Side-chain preferences at a nanobody interface with a gamma-glutamylcyclotransferase

The target is glutathione-specific gamma-glutamylcyclotransferase from Mamiellales: MDDTSTSTTTRTPRDHEAGMMPRAPLSTSDDEALWVFGYGSIVWRVGFEYEEATAPVCARGFRRRFYQGSTDHRGTTEFPGRTATLERCDDGEVCWGAAYKVSAANRAEVLEYLEVREKQYDERIEMDLYDVDDASASPVISNAVTYIATPAEINLNWLGNADDLAEQIAKARGPSGENSEYLYNLCAALRGMDIEDDDLYALEARVRMLRGD

The starting nanobody, numbered sequentially along its chain, is: QVQLVESGGGLVQPGGSLRLSCAASGFDLRNFLMNWVRQPPGKGLEWVSGILVFINFTTYADSVEGRFTIIRDNDKKMVYLQMTSLKTEDTAVYYCAKDKVGEFDEDFEGRKFDSEGQGTQVTVSS

Predicted complex (target, then binder):
């Protein structure tokens, strides 16, 4: 019995109806409000209704890295941009951002929106958020949701670290605008919260120099 | 009830300055994107500036960047627009507007404002 099928049926999360990847179940129930943690564009470009916000807050055990390729917002397939992800770490480092509380009534709609917006990000995770960088502090928010990109094989957009990372950000552009705008707005938002992030601001300075901004 | 009241408009010569005020009541400013929009004579609304209040993140239309500053005062429940180096093309009715979705510099036609006030007239004339 010969199979002449031309099928390329690789099982992928993209088989979902809305193009969404399978996600682990959330700890909160469908009828509860939901906190969303922003560490990248969600910090300043929220895009969904929220009833409460708090900043600055941080996620413990994570670093912000520009290791995720963007071919749908800040770059193209031919020249990907770079957007932020969280890299897990064991050294007690924190990543500062903002949290937005979604009402129970809007929860399902906002989660659906975020699945579309964050479709290139391979993990949806939960975390505690803190308002101080102190290992003995209690969280101010529990079970906040965020989306991260990892070097997992399923993530076709992972770029990782590179010597020309700043040059890439300085040049890439996509449907959402220039990749440098993403970085500049993230930095402006963090400064508005009085957050110091030397590595990020050094990257910003480098990109501004390359562009003449 | 939600109310937005603009004030501070007036007649000013080119190169002059004005500070517009937006008094908010009936909601917590901190939880929203607040905007200044304007309507020039005989034209539609155009977006001027926005602030995501709780993180003090500000954005500006290209035509006003460097000349206008949007400012929050959480204690007084106020948002201001400090205008300098005014030009005749800045003549408009200026409105303060509340927005739920927290986006800046998106397609203005796709944005939805929940409410806006009566406006305050700014006239820049020799």
């Amino acid at each position: 019995m010969d199979d002449t099928s031309t099928s390329t049926t690789t099982r992928t999360p993209r088989d979902h109806e809305a193009g969404m990847m399978p996600r682990a179940p959330l700890s909160t129930s469908d009828d509860e409000a939901l906190w969303v943690f922003g560490y990248g564009s969600i910090v300043w470009r929220v895009g969904f209704e929220y009833e409460e916000a708090t900043a600055p807050v941080c996620a413990r055990g994570f670093r912000r890295r520009f290791y995720q390729g963007s071919t749908d917002h800040r770059g193209t397939t031919e020249f990907p941009g770079r957007t932020a992800t969280l890299e897990r770490c064991d050294d007690g480092e924190v990543c500062w951002g903002a949290a937005y509380k979604v009402s129970a009534a809007n929860r399902a709609e906002v989660l659906e929106y975020l699945e579309v917006r964050e479709k290139q990000y391979d993990e949806r995770i939960e975390m505690d958020l803190y308002d101080v960088d102190d290992a003995s502090a209690s969280p101010v928010i529990s079970n906040a949701v965020t989306y991260i990109a990892t070097p997992a094989e399923i993530n076709l957009n992972w770029l990782g670290n590179a010597d020309d990372l700043a040059e890439q950000i300085a040049k890439a552009r996509g449907p959402s605008g220039e990749n440098s705008e993403y970085l500049y707005n993230l930095c402006a938002a963090l400064r508005g919260m009085d957050i110091e992030d030397d590595d990020l601001y050094a990257l910003e300075a480098r990109v501004r120099m390359l562009r003449g901004d | 009830q939600v109310q937005l009241v603009e004030s501070g408009g007036g007649l000013v010569q080119p190169g002059g300055s004005l500070r517009l005020s937006c008094a908010a009541s009936g909601f917590d400013l901190r939880n929203f994107l607040m905007n200044w929009v304007r309507q020039p004579p005989g034209k539609g609304l155009e977006w001027v500036s926005g602030i995501l209040v709780f993180i003090n993140f500000t954005t500006y239309a290209d035509s006003v960047e460097g000349r206008f500053t949007i400012i929050r005062d959480n204690d007084k429940k106020m948002v201001y627009l400090q205008m300098t180096s005014l030009k005749t093309e800045d003549t408009a009715v200026y409105y303060c507007a509340k927005d739920k979705v927290g986006e800046f510099d998106e397609d203005f036609e796709g944005r939805k404002f929940d409410s806006e006030g009566q406006g305050t007239q700014v006239t820049v004339s020799s």

All structures are predicted, and each effect comes from comparing computed interfaces rather than from measurement.

1. The first mutant, L52R+I55L, alters binder L52, which rests against target W44, and binder I55, which meets target V43 and M193. Its engagement with the target likely fades sharply, and the starting design remains the incumbent. No reliable binding pose emerges. Arginine may be unwelcome on this hydrophobic patch, but the two mutations cannot be separated.

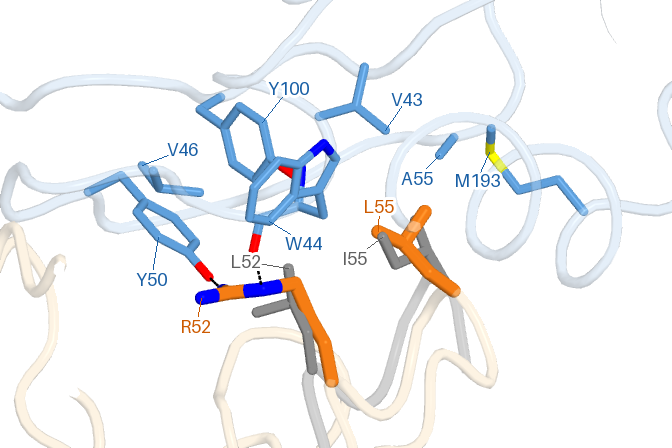
L52R+I55L near target V43, W44 and M193, with old side chains gray, new ones orange and target residues blue. Only one of the repeated predictions is pictured each time, with dashes for its possible hydrogen bonds; the description keeps to bonds found in a majority of the models.

2. F32L+I55Q replaces F32, which grazes target Y50, and I55, the partner of target V43 and M193. Predicted recognition is far poorer, and the incumbent stays. The binder cannot be placed with confidence, though a polar glutamine plausibly suits these nonpolar neighbors badly.

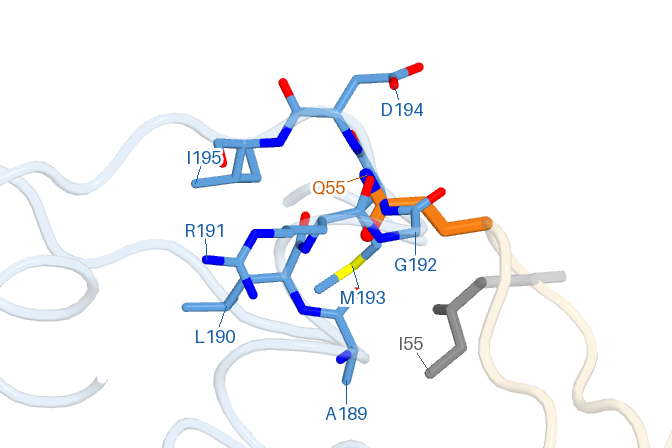
I55Q, laid onto the earlier design's pose, near target A189, G192 and M193.

3. L52W enlarges the leucine beside target W44. The mutation is predicted to weaken binding and is dropped. The tryptophan hydrogen-bonds to the target's V43 backbone and reaches its V46, Y50 and Y100, while binder F32 settles against Y50. However, binder I55 loses target V43, suggesting that the bulky ring disturbs neighboring packing.

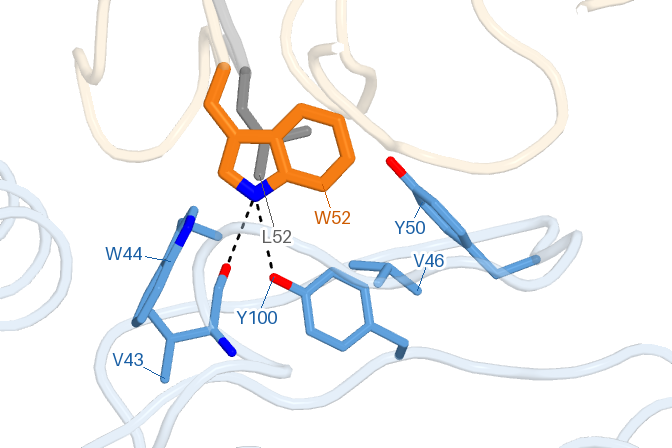
L52W among target V43, W44, V46, Y50 and Y100.

4. G102S+E106M changes a glycine that shares a backbone hydrogen bond with target V46 and a glutamate salt-bridged to target R45. In silico, affinity is on par with the incumbent, which is retained. Both interactions vanish: S102 lies against target F48, and M106 finds no lasting partner. The backbone hydrogen bond to target Y50 passes from binder N31 to R30. The salt bridge seems dispensable or readily offset.

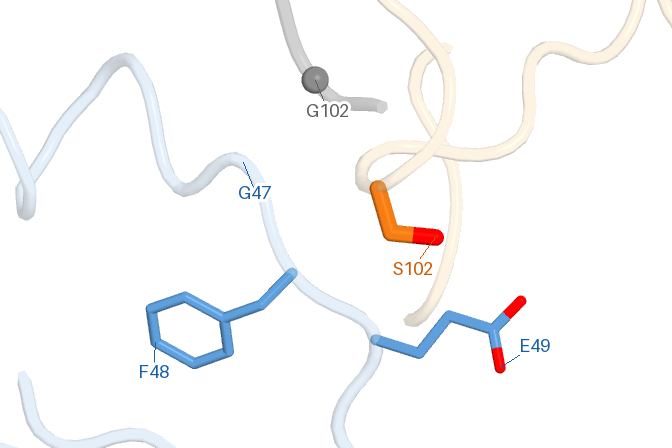
G102S, with the old binder laid onto the new pose, beside target G47, F48 and E49.

5. F54L exchanges the aromatic ring lying on target A53, T54 and A55 for a smaller aliphatic group. As modeled, it appears to enhance binding greatly, and the mutant becomes the incumbent. Leucine touches the same residues, so the contacts alone do not explain the gain; it may fit the end of this strand more comfortably.

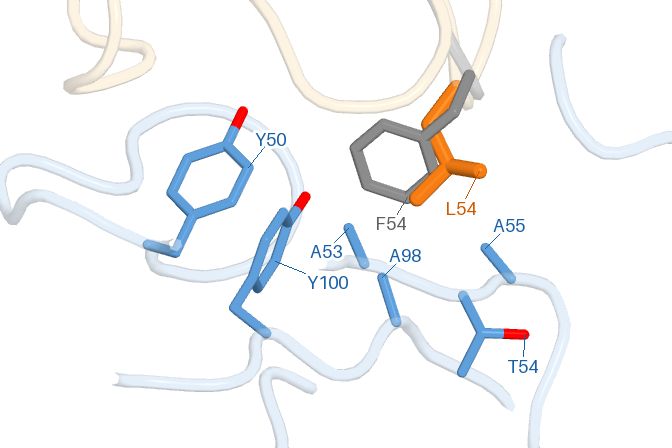
F54L against target A53, T54 and A55.

6. I55F+V101K alters I55, now touching target V43, W44, A189 and M193, and V101, which bonds backbone to backbone with target G47 and contacts F48 and E49. Engagement is expected to fade, and neither mutation is kept. F55 gives up target W44 for A55, A98 and G192, while K101 adds a backbone bond to target F48 but loses E49. The ring may be too large for the isoleucine's niche, though its effect is not isolated.

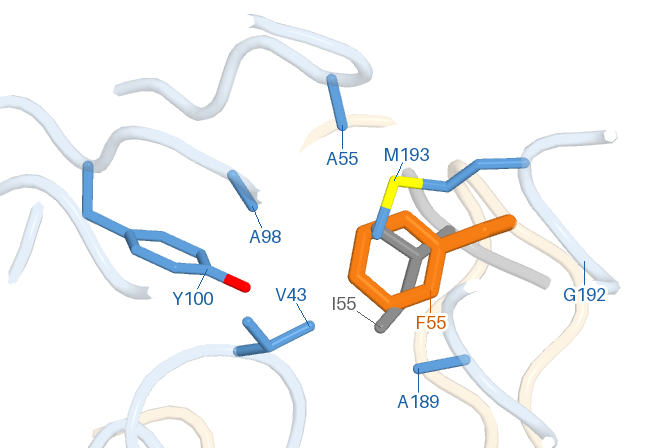
I55F among target V43, A55, A98, A189, G192 and M193.

7. L52D+V101I changes the leucine on target W44 and the valine along the target's G47–E49 loop. Modeled recognition is far poorer, so the incumbent stands. D52 only brushes target V43 and Y100, I101 scarcely reaches the loop, and binder I55 loses W44. The cost of burying a carboxylate is a likelier cause than the conservative change at 101.

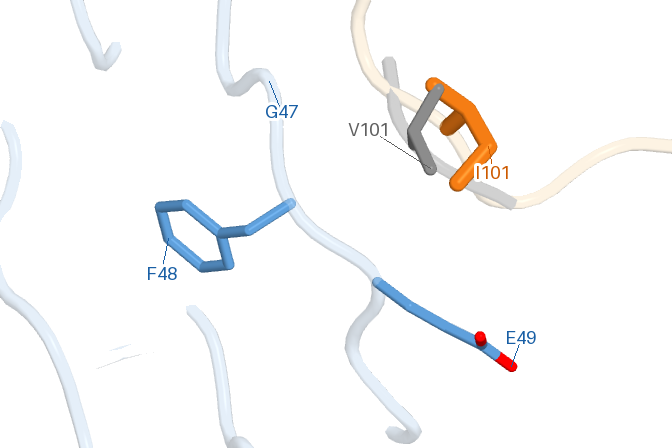
V101I beside target G47, F48 and E49.

8. V101Y puts an aromatic residue in place of the valine on that same loop. It has no appreciable predicted effect on binding and is not adopted. Tyrosine preserves the valine's contacts and adds a backbone bond to target F48, suggesting that the site has room for a large side chain.

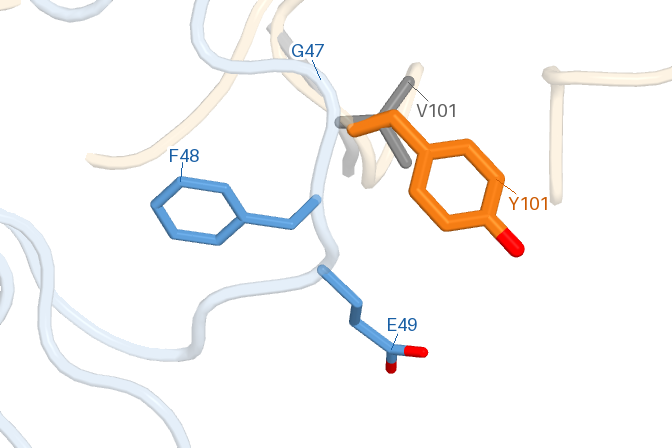
V101Y beside target G47, F48 and E49.

9. L52W+L54I replaces the leucines that contact target W44 and target A53–A55, respectively. Computed affinity declines relative to the incumbent, and the pair is discarded. I54 keeps the same partners. W52 spreads over target W44, V46, Y50 and Y100 and hydrogen-bonds to Y50, while binder I55 loses target A189. Since L52W is unfavorable alone, it is the probable cause.

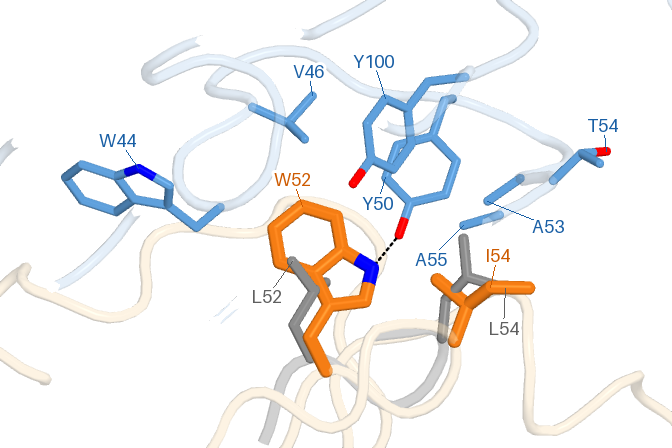
L52W+L54I near target W44, Y50, A53, T54 and A55.

10. L52N+E106P removes the leucine on target W44 and the glutamate paired with target R45. The modeled pair appears to leave binding essentially unaffected, and the incumbent is unchanged. N52 hydrogen-bonds to target Y100, whereas P106 makes no persistent contact. A compact, neutral amide may repay lost packing with that bond.

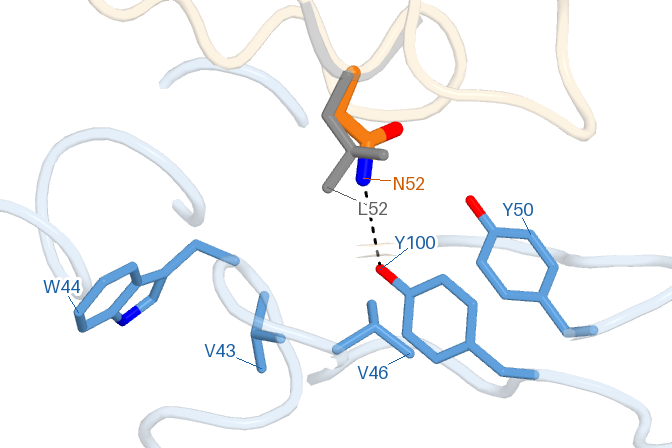
L52N near target W44, Y50 and Y100.

11. N31S+V101I changes the valine on the target's G47–E49 loop together with N31, which makes a backbone hydrogen bond to target Y50, touches E52 and bonds to the A53 backbone. Predicted engagement intensifies, and both mutations are carried forward. S31 keeps only the Y50 bond, while I101 adds packing with target G47 and a backbone bond to F48. Binder F32 now rests on target Y50 and E51. Closer seating along this stretch may explain the gain, which neither mutation can claim alone.

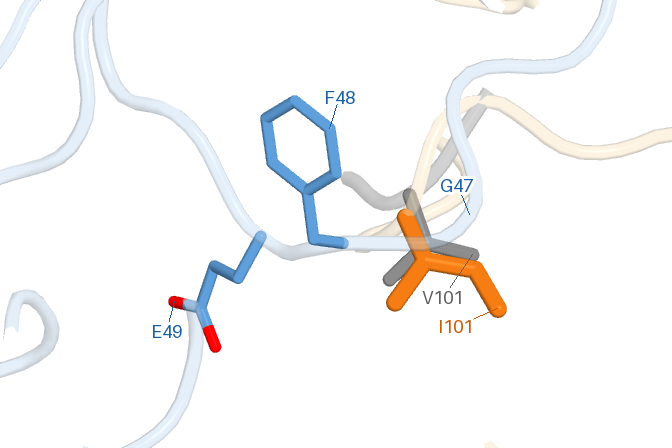
V101I alongside target G47, F48 and E49.

12. F32H+E103T alters the ring on target Y50 and E51, and a glutamate that lies against target R45 and G47 and forms a salt bridge with the arginine. Recognition is predicted to be poorer, and the mutant is set aside. H32 merely skims Y50, and T103 retains only G47. Lost aromatic packing, lost charge pairing or both could be responsible.

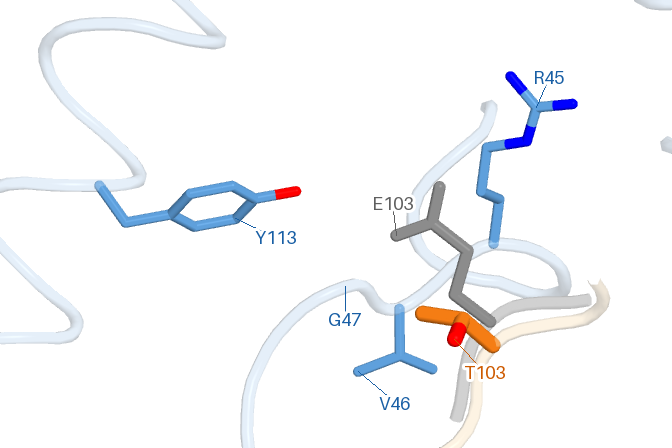
E103T near target R45, V46 and G47.

13. L54Q+F57W changes the leucine on target A53–A55 and the phenylalanine spanning the target's helical residues W44, N185, A188 and A189. The pair severely weakens predicted binding and is rejected. No trustworthy arrangement of the complex emerges, so excess polarity at 54 and excess bulk at 57 remain conjectures.

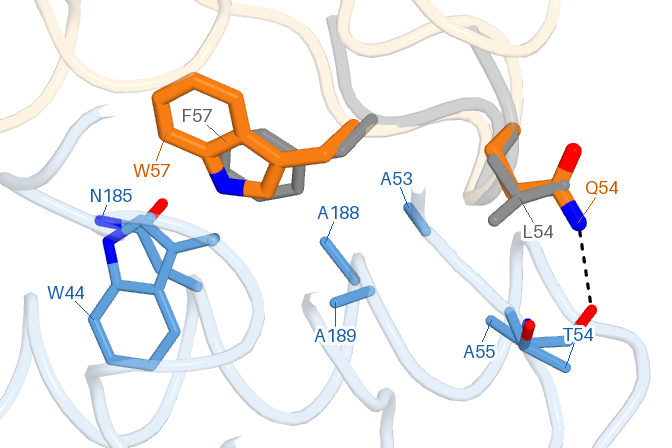
L54Q+F57W near target W44, A53–A55, N185, A188 and A189.

14. S31D+N56D replaces S31, with its backbone bond to target Y50, and N56, which sits against target G192. In silico, affinity falls below that of the incumbent, which stays. D31 keeps its bond, touches target E52 and bonds to the A53 backbone, but D56 nearly loses G192, and binder F32 leaves target Y50 and E51. Added negative charge may be unfavorable near the target's glutamates.

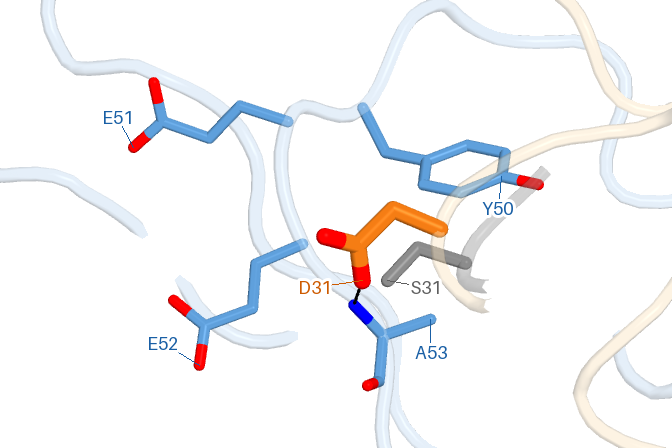
S31D beside target Y50, E51, E52 and A53.

15. L54H substitutes a polar ring for the leucine on target A53–A55. In the model it appears to impair binding, and leucine is retained. Histidine touches target A53 and hydrogen-bonds to Y100 but abandons T54 and A55, while binder F32 loses target Y50. The new bond apparently cannot replace aliphatic packing.

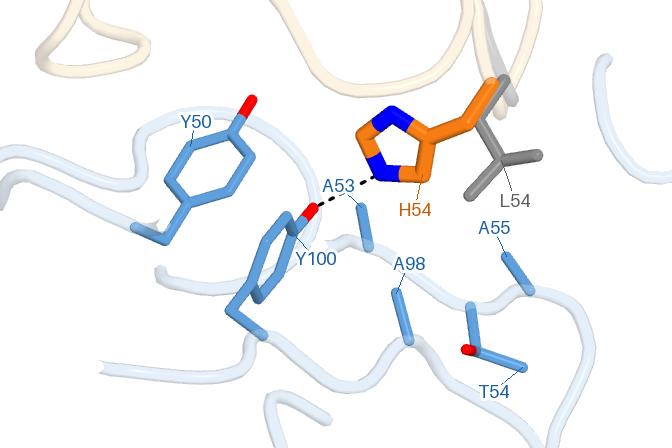
L54H near target A53, T54, A55 and Y100.

16. L54I+I101Y alters the residues lying on target A53–A55 and G47–E49, respectively. Computed affinity improves over the incumbent, and this mutant succeeds it. Both positions keep their partners, and binder S31 gains contact with target A53. A subtly better fit is plausible, but the contacts do not reveal which mutation matters.

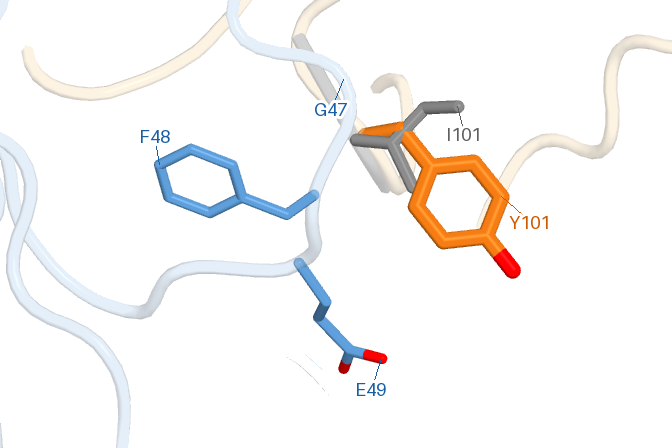
I101Y beside target G47, F48 and E49.

17. F57T shrinks the side chain that bridges target W44 and the helix bearing N185, A188 and A189. Engagement is predicted to fade steeply, and the incumbent holds. Threonine manages only a glancing contact with A189, probably because it is too short to cover the surface that the ring occupies.

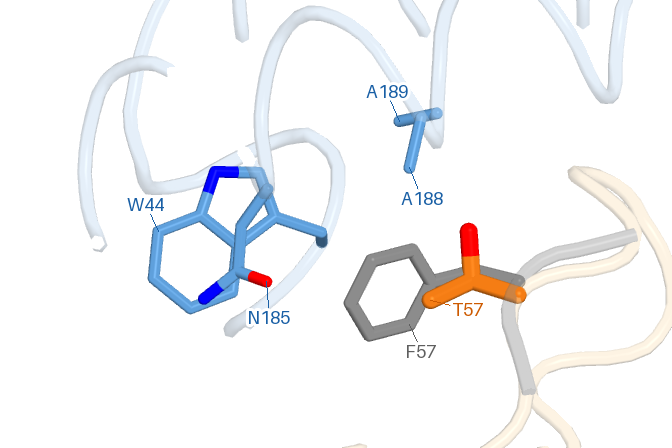
F57T near target W44, N185, A188 and A189.

The best design overall is mutant 16, which differs from the start by N31S+F54I+V101Y. Its interface is confidently modeled, and its predicted binding is far better than that of the start.

Its sequence is: QVQLVESGGGLVQPGGSLRLSCAASGFDLRSFLMNWVRQPPGKGLEWVSGILVIINFTTYADSVEGRFTIIRDNDKKMVYLQMTSLKTEDTAVYYCAKDKYGEFDEDFEGRKFDSEGQGTQVTVSS

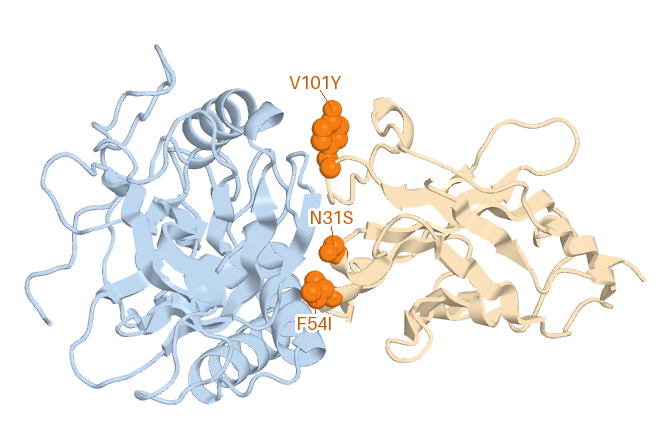
The final complex, with the target pale blue, the binder pale orange and side chains that differ from the start as orange spheres.

The predictions favor a closely fitted hydrophobic core on the binder: L52 against target W44, I55 among target V43, W44, A189 and M193, and F57 between W44 and the target's N185–A189 helical segment. Binder position 54 does best with leucine or isoleucine on target A53–A55. Single mutations give the strongest support to an aliphatic residue at 54 and to keeping the ring at 57, whereas the case for I55 rests on paired mutations.

Around this core, the favored design pairs the backbone of binder 101 and 102 with the target's V46–F48 loop, leaving latitude for valine, isoleucine or tyrosine at 101. Binder S31 and F32 lie along target Y50–A53, and binder E103 pairs with target R45, while E106 appears replaceable. The predictions disfavor tryptophan at binder 52, phenylalanine or histidine at 54, and threonine at 57. Paired mutations argue more tentatively against charge at 52, polar or bulky residues at 55, and added acids at 31 and 56.